# Shaping a minibinder for an RsbRD N-terminal domain protein

The target is the RsbT co-antagonist protein RsbRD N-terminal domain-containing protein from Fundidesulfovibrio.

Target sequence: MNSVEKLLAEHREAIVQDWHHLILDTYPPETAKLWKKGGDPFHNPVGARIVEAAKACMDYLVDGREHLDRAIEELDQLIRVRAVQNFTPSQAAGFIFLLKKAIRERLWHQLKTLGAWEQFVALESRIDGLALASLDLYSKCREKLNEIKLNDLRREQVQLLKRARLIVDFGEGEPAA

Starting binder sequence: MESRFEREIRDLERLMRSLEGKMTPEQRKRYEKLEKIAPELRGDDDDDDGESPIAYLEVLLSFEFLYADVVFPR

Computed backbone of the complex, before any changes:
Amino acid sequence: MNSVEKLLAEHREAIVQDWHHLILDTYPPETAKLWKKGGDPFHNPVGARIVEAAKACMDYLVDGREHLDRAIEELDQLIRVRAVQNFTPSQAAGFIFLLKKAIRERLWHQLKTLGAWEQFVALESRIDGLALASLDLYSKCREKLNEIKLNDLRREQVQLLKRARLIVDFGEGEPAA
Amino acid sequence: MESRFEREIRDLERLMRSLEGKMTPEQRKRYEKLEKIAPELRGDDDDDDGESPIAYLEVLLSFEFLYADVVFPR
Repeated sequence: MNSVEKLLAEHREAIVQDWHHLILDTYPPETAKLWKKGGDPFHNPVGARIVEAAKACMDYLVDGREHLDRAIEELDQLIRVRAVQNFTPSQAAGFIFLLKKAIRERLWHQLKTLGAWEQFVALESRIDGLALASLDLYSKCREKLNEIKLNDLRREQVQLLKRARLIVDFGEGEPAA
Repeated sequence: MESRFEREIRDLERLMRSLEGKMTPEQRKRYEKLEKIAPELRGDDDDDDGESPIAYLEVLLSFEFLYADVVFPR
């Protein structure tokens, strides 16, 4: 564990909470208030996914690569919801970069004192890696959702074609008056 | 014309009905609960505008969460 990772570990819970609030603020204010107020997963299940993803990502960044698979899995759970909410790719995955904001805002003075800027750049590069992984996860979710929507549209087109053929058949076979 | 939230809820209801065969019993119970609540938010013709934007958002988010659970198992 390098000096920057140790500093991050000392503030892990606070950074998770800061990042969680930043992610909530990407939603309309009414939604953010609802999720900040309710800790109950039944009443705020998306907020629960945000907290779990944030914790898993911090475990990876602080405790190392053996936590990467869990971080990706929890990100996938959150990304699935954001894809359903029809966020663009940058909106759906861009919340990862808010972690950089959370770290910088909380730890700026400690980072200046520590002076280990190469270690900090390496940390931010791993955060960028999580953002790219999240974009890949979003793309996979989007493919599945688009398939479902396309199948729904195909069913509707089949029904419209049946109605058009029935109308055309009635018009061609005009009843004898 | 219905609001943006009402359209999104209605669109999700349509997509979820097409997926009823893929729901677990628990997911179906959640869906049926949300399906009953959604008309109450729209207010039957005699209901006033008592529903708040927060109530619509809560139902919409619940539908979105459930839809994700049905489409992306575990």

All structures and binding outcomes here are computational estimates, and none has been measured.

## Round 1: Glu64 to Gln and Phe65 to Leu

From what the model says, changing binder Glu64 to Gln and Phe65 to Leu likely enhances binding. Both lie in helix 3. Gln64 sheds a negative charge while keeping the contact with target Val84 and the hydrogen bond to target Gln85. Leu65 meets the same nonpolar patch as the larger ring, target Pro45, Val46 and Val81, but no longer reaches Arg49. Elsewhere, binder Ile54 gains target Leu34, binder Arg74 hydrogen-bonds to target Gln77, and binder Leu61 leaves target Thr31. Neither substitution can take sole credit, and both enter the reference, the best design so far.

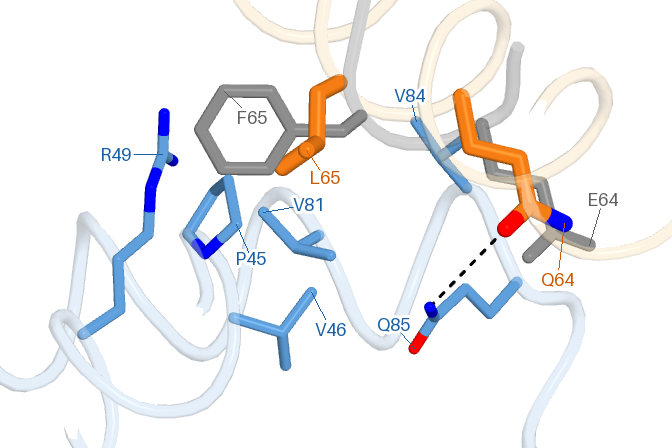
Binder Glu64 to Gln and Phe65 to Leu, with old side chains in gray, new ones in orange, and target Pro45, Val46, Arg49, Val81, Val84 and Gln85 in blue. In every panel, a dashed line is a polar contact in that particular model; a bond that most other predictions lack is treated as absent in the text.

## Round 2: Leu61 to Ser and Asp69 to Asn

The binder substitutions Leu61 to Ser and Asp69 to Asn are predicted to compromise affinity. In helix 3, Leu61 lies against target Trp35 and Val46, whereas the small, polar serine meets Pro45 and Val46 and misses the tryptophan. Asp69 forms a salt bridge with target Arg49, whereas neutral asparagine only grazes target Gln77. Either loss could account for the decline, and the reference stands.

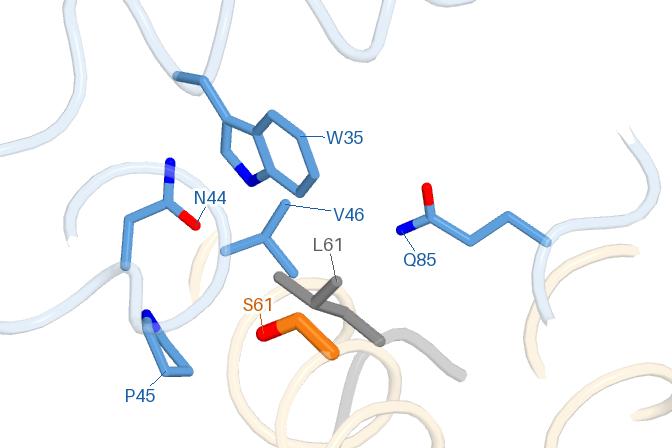
Binder Leu61 to Ser, with target Trp35, Asn44, Pro45, Val46 and Gln85.

## Round 3: Leu15 to Phe and Phe72 to Arg

Per the model, binding falls far below the reference after binder Leu15 to Phe and Phe72 to Arg. Leu15, in helix 1, touches target Lys149 and Asp152. Phe72, in the loop after helix 3, nestles among target Arg80, Cys141, Lys144 and Leu145, with a backbone hydrogen bond to Arg80. The variant cannot be placed reliably, so its contacts are unknown, though an arginine might be repelled by the positive charges of this pocket.

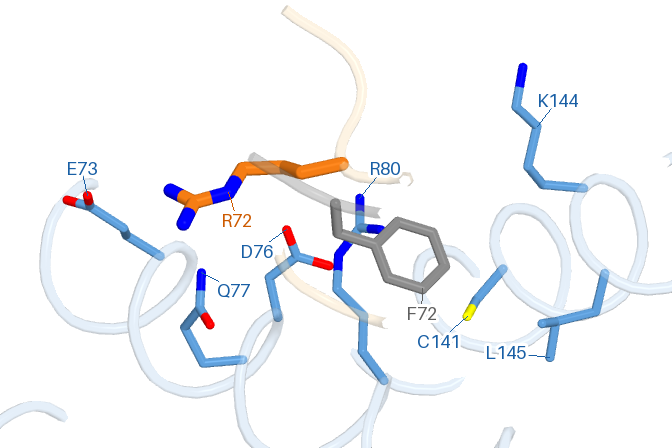
Binder Phe72 to Arg, with target residues including Arg80, Cys141, Lys144 and Leu145.

## Round 4: Leu57 to His and Phe72 to Leu

The model suggests that binder Leu57 to His with Phe72 to Leu greatly diminishes binding. In helix 3, His57 stays beside target Glu30 but trades contact with Leu34 for a hydrogen bond to Thr31. Leu72 keeps the ring's partners, yet neighboring binder Val71 loses target Lys144 and Leu145. Leucine may fill the pocket less well, although the histidine could also contribute.

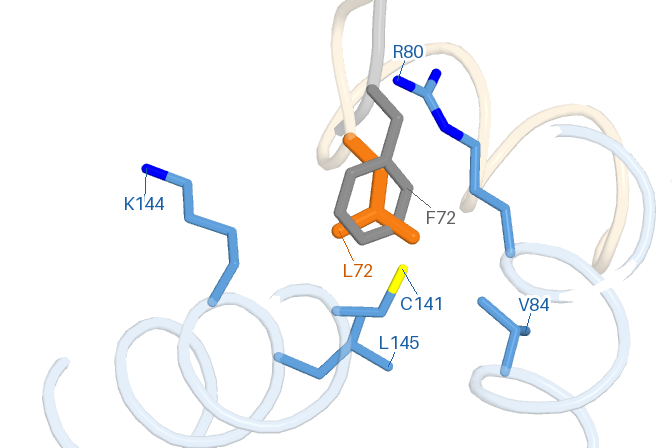
Binder Phe72 to Leu, with target Arg80, Val84, Cys141, Lys144 and Leu145.

## Round 5: Phe72 to Glu

The binder substitution Phe72 to Glu is expected to compromise affinity severely. No dependable bound structure emerges. Glutamate might seem a natural partner for target Arg80 and Lys144, but their long carbon stems, together with Cys141 and Leu145, probably form a surface better suited to a nonpolar ring. Made alone, this substitution shows that position 72 itself matters to the prediction.

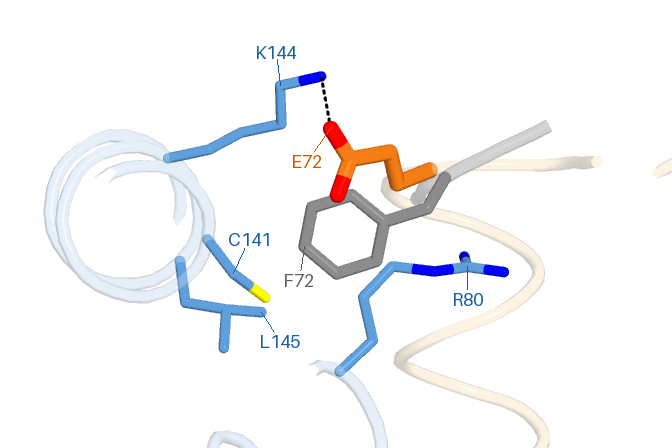
Binder Phe72 to Glu, with target Arg80, Cys141, Lys144 and Leu145.

## Round 6: Phe72 to Leu and Arg74 to Met

Computed binding moves sharply downward from the reference after binder Phe72 to Leu and Arg74 to Met. At the binder's end, methionine removes a positive charge near target Arg49, but gives up the hydrogen bond to target Gln77 and only brushes Asp76 and Arg80. Leu72 again retains its partners while binder Val71 loses target Lys144 and Leu145. The echo of round 4 points to the shared leucine, without isolating it.

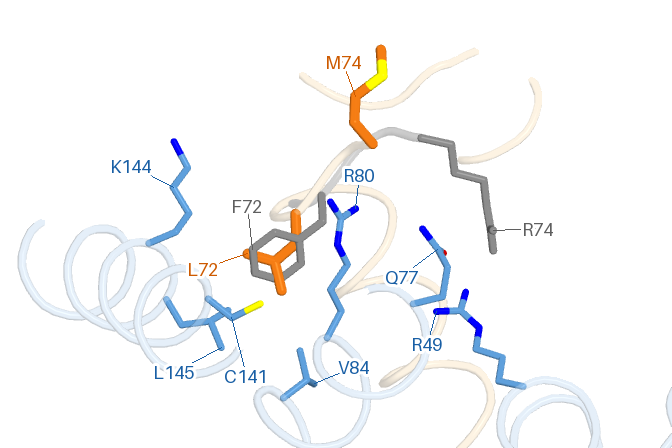
Binder Phe72 to Leu and Arg74 to Met, with target residues including Arg49, Gln77, Arg80, Lys144 and Leu145.

## Round 7: Ala68 to Asn and Val71 to Ile

By the model's account, binder Ala68 to Asn with Val71 to Ile likely weakens binding greatly. In helix 3 of the reference, Ala68 rests against target Val81, and Val71 against target Lys144, Leu145 and Ile148. The variant's placement is uncertain. Both replacements add bulk, and asparagine brings a polar amide to a nonpolar contact, so crowding or poorly tolerated polarity may be responsible.

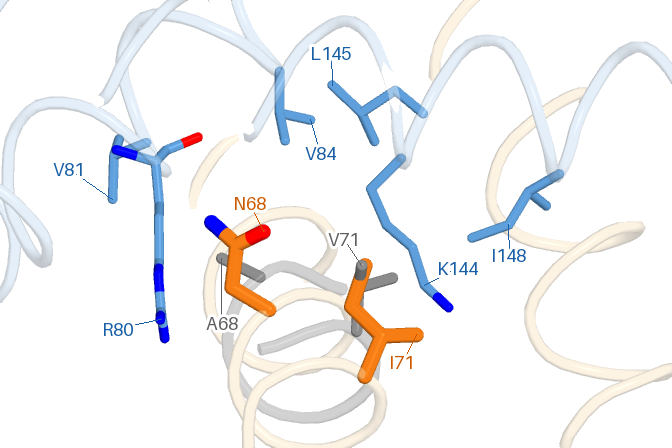
Binder Ala68 to Asn and Val71 to Ile, with target Arg80, Val81, Val84, Lys144, Leu145 and Ile148.

## Round 8: Arg14 to Tyr and Leu65 to Arg

The binder substitutions Arg14 to Tyr and Leu65 to Arg sharply reduce predicted affinity. The model settles on no trustworthy complex, leaving only the old contacts as a guide. Tyrosine cannot reproduce the salt bridge from Arg14, in helix 1, to target Asp152. Arg65 would bring charge to target Pro45, Val46 and Val81, near the like-charged Arg49. Either change could be costly.

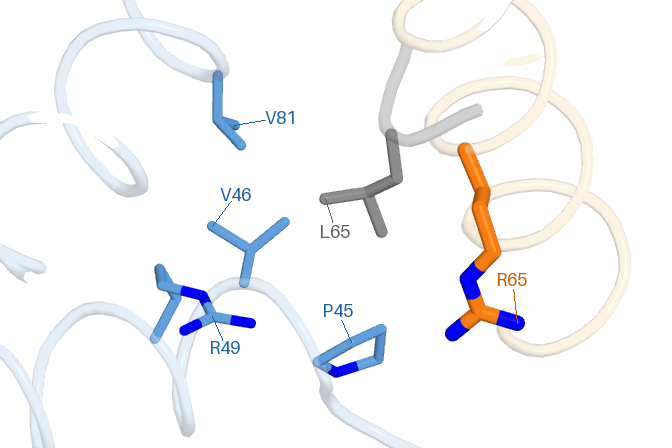
Binder Leu65 to Arg, with target Pro45, Val46, Arg49 and Val81.

## Round 9: Glu58 to Asn

Per the model, binding moves upward from the reference after binder Glu58 to Asn. The glutamate, in helix 3, lies against target Leu34, while the shorter, neutral asparagine only skims target His43 and Asn44. Binder Phe5 and Pro53 now meet Leu34, and binder Leu57 reaches target Trp35. In exchange, binder Leu65 loses target Val46 and Val81, and binder Arg74 loses its bond to target Gln77. Withdrawing a charged group plausibly lets nonpolar residues close around target Leu34 and Trp35. This design becomes the reference.

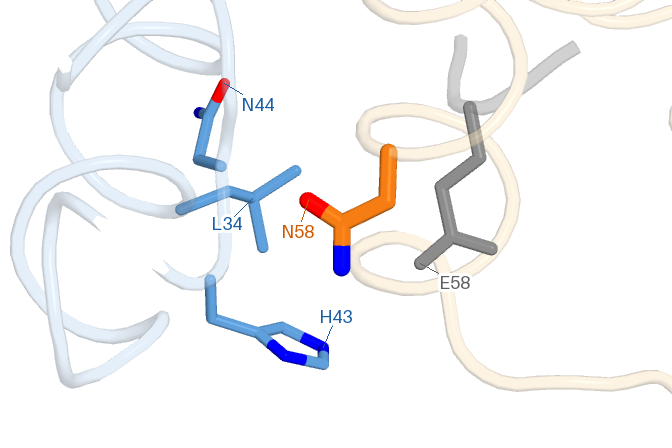
Binder Glu58 to Asn, with target Leu34, His43 and Asn44.

## Round 10: Leu65 to Phe and Tyr67 to Arg

From what the model says, binder Leu65 to Phe with Tyr67 to Arg likely diminishes binding by a wide margin. In the reference, Leu65 contacts target Pro45 and Arg49, and Tyr67, also in helix 3, covers target Val84 and Leu145. The variant's contacts cannot be established. Since the starting design accommodates Phe65, suspicion falls more on placing a charge against that nonpolar pair, although the effects are not separated.

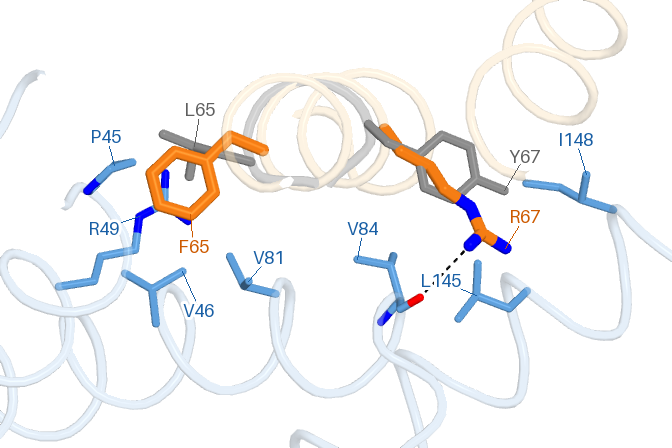
Binder Leu65 to Phe and Tyr67 to Arg, with target residues including Pro45, Arg49, Val84 and Leu145.

## Round 11: Leu61 to Phe and Phe72 to His

The binder substitutions Leu61 to Phe and Phe72 to His are predicted to compromise affinity heavily. No reliable binding arrangement is found. Phenylalanine may be too bulky for leucine's place against target Trp35 and Val46. Histidine keeps a ring at position 72, but a smaller, more polar one that may suit target Cys141 and Leu145 poorly.

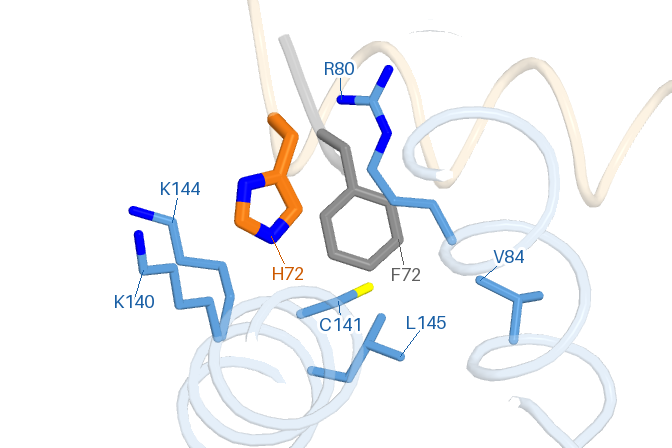
Binder Phe72 to His, with target Arg80, Val84, Lys140, Cys141, Lys144 and Leu145.

## Round 12: Ile9 to Ala and Phe63 to Leu

Modelled binding drops far below the reference after binder Ile9 to Ala and Phe63 to Leu. Neither position, in helices 1 and 3 respectively, touches the target consistently before or after. Nevertheless, binder Phe5 and Pro53 lose target Leu34, and binder Leu57 loses target Trp35, undoing the contacts gained in round 9. The smaller side chains may loosen the internal packing that positions this surface.

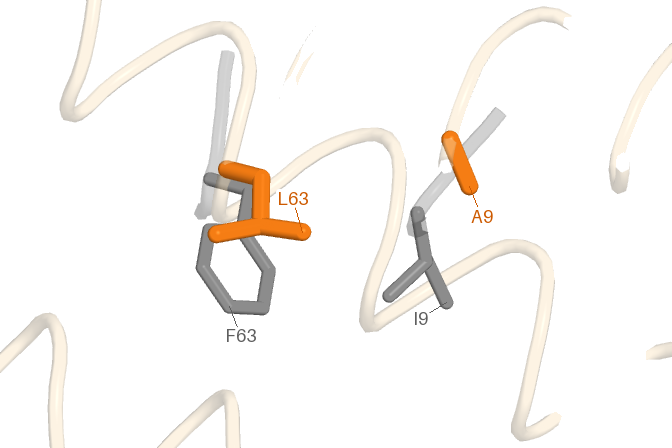
Binder Ile9 to Ala and Phe63 to Leu, with no target residue near enough to be drawn.

## Round 13: Leu15 to Lys

The model indicates that binder Leu15 to Lys likely has little effect on binding. In the current reference, this helix 1 position has no persistent contact with the target, and lysine creates none, which fits the neutral outcome. The reference keeps its leucine.

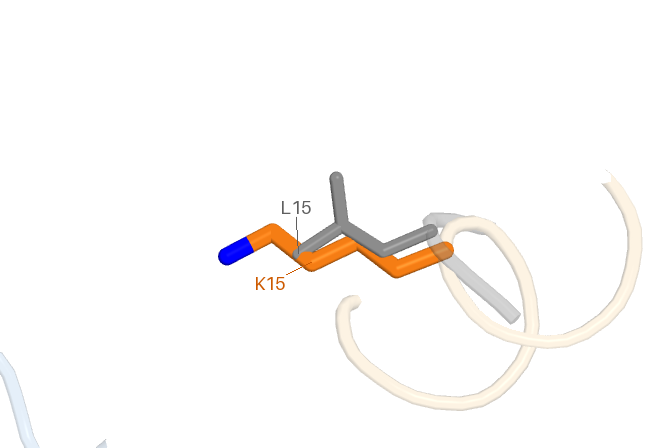
Binder Leu15 to Lys, with no target residue within drawing range.

## Round 14: Leu12 to Met and Pro39 to Asp

The binder substitutions Leu12 to Met and Pro39 to Asp boost predicted affinity. In helix 1, Leu12 scarcely reaches target Val84, whereas the longer, flexible methionine settles against it. Binder Met1 also gains contact with target Glu30. Position 39, in helix 2, has no lasting target contact in either form. The closer fit at Val84 is an appealing explanation, but an indirect effect of Asp39 remains possible. Both substitutions pass into the reference.

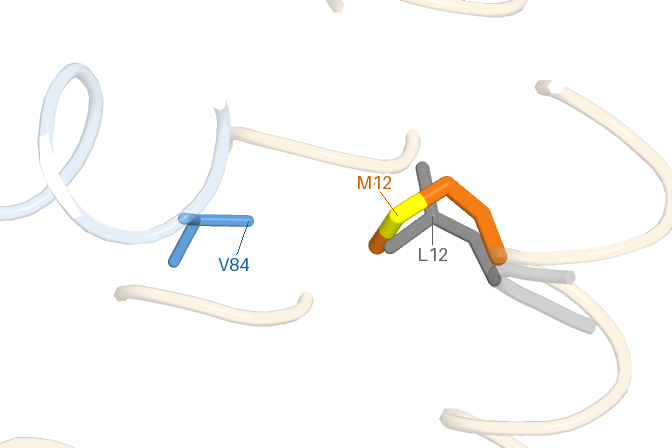
Binder Leu12 to Met, with target Val84.

## Round 15: Leu15 to Lys

Per the model, binding moves neither clearly up nor down when binder Leu15 to Lys is made in the new reference. Leucine has no regular target partner, and lysine just grazes target Asn86, apparently too lightly to matter. The substitution is not retained.

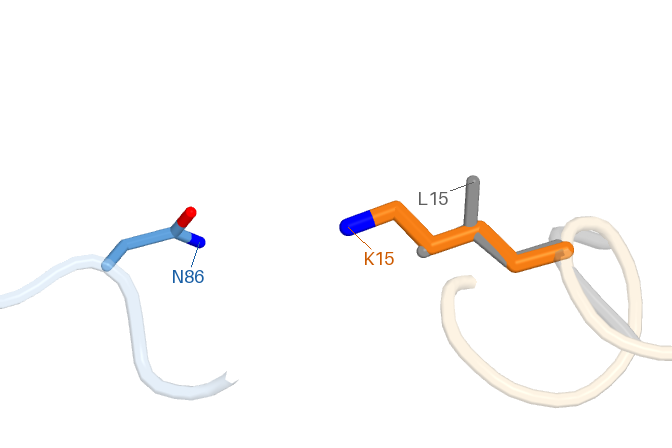
Binder Leu15 to Lys, with target Asn86.

## Round 16: Leu57 to Phe and Phe72 to Ile

According to the model, binder Leu57 to Phe with Phe72 to Ile likely diminishes binding greatly. Phe57 keeps target Thr31 and Trp35 but loses Leu34. Ile72 retains target Arg80, Cys141 and Leu145 and makes a backbone hydrogen bond to Arg80, but loses Lys144. A branched side chain may cover this pocket less fully than a flat ring, though either substitution could contribute.

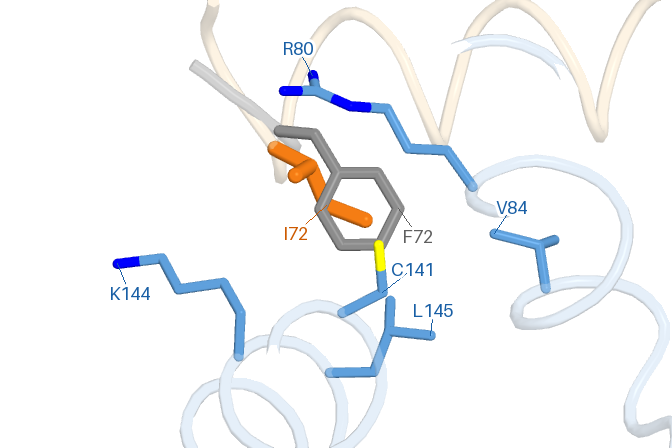
Binder Phe72 to Ile, with target Arg80, Val84, Cys141, Lys144 and Leu145.

## What the target wants from a binder

The best design is that of round 14, carrying Leu12 to Met, Pro39 to Asp, Glu58 to Asn, Glu64 to Gln and Phe65 to Leu. Its interface is modelled with confidence, and its predicted binding is far better than the starting design's.

Final binder sequence: MESRFEREIRDMERLMRSLEGKMTPEQRKRYEKLEKIADELRGDDDDDDGESPIAYLNVLLSFQLLYADVVFPR

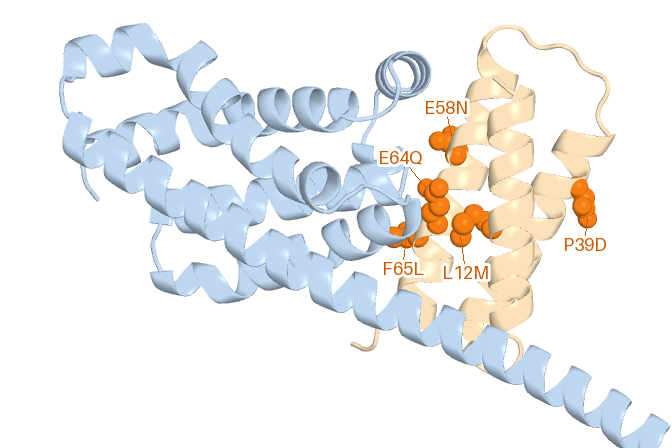
The final complex, with the target in pale blue, the binder in pale orange and the side chains that differ from the start as orange spheres.

The predictions favor a largely nonpolar interface carried by binder helix 3 and the following loop. The clearest preference is for Phe72 among target Arg80, Cys141, Lys144 and Leu145. Every variant replacing it fares far worse, although only glutamate is tried alone.

Along the helix, the favored design sets Leu57 and Leu61 against target Trp35, Leu65 against target Pro45, a small Ala68 against target Val81, and Val71 against target Ile148. Binder Tyr67 and Met12 cover target Val84. A short, neutral Asn58 is preferred to glutamate, perhaps because it lets binder Phe5 and Pro53 reach target Leu34. The polar links include binder Gln64 to target Gln85, and salt bridges from binder Asp69 to target Arg49 and from binder Arg4 to target Glu30.

Mostly on the evidence of paired substitutions, the predictions discourage charge at binder positions 65, 67 and 72, added bulk or polarity at 57, 61 and 68, a larger residue at 71, and loss of the charge at 69. They also favor keeping binder Ile9 and Phe63, which may support the interface without touching the target, while position 15 accepts leucine or lysine about equally.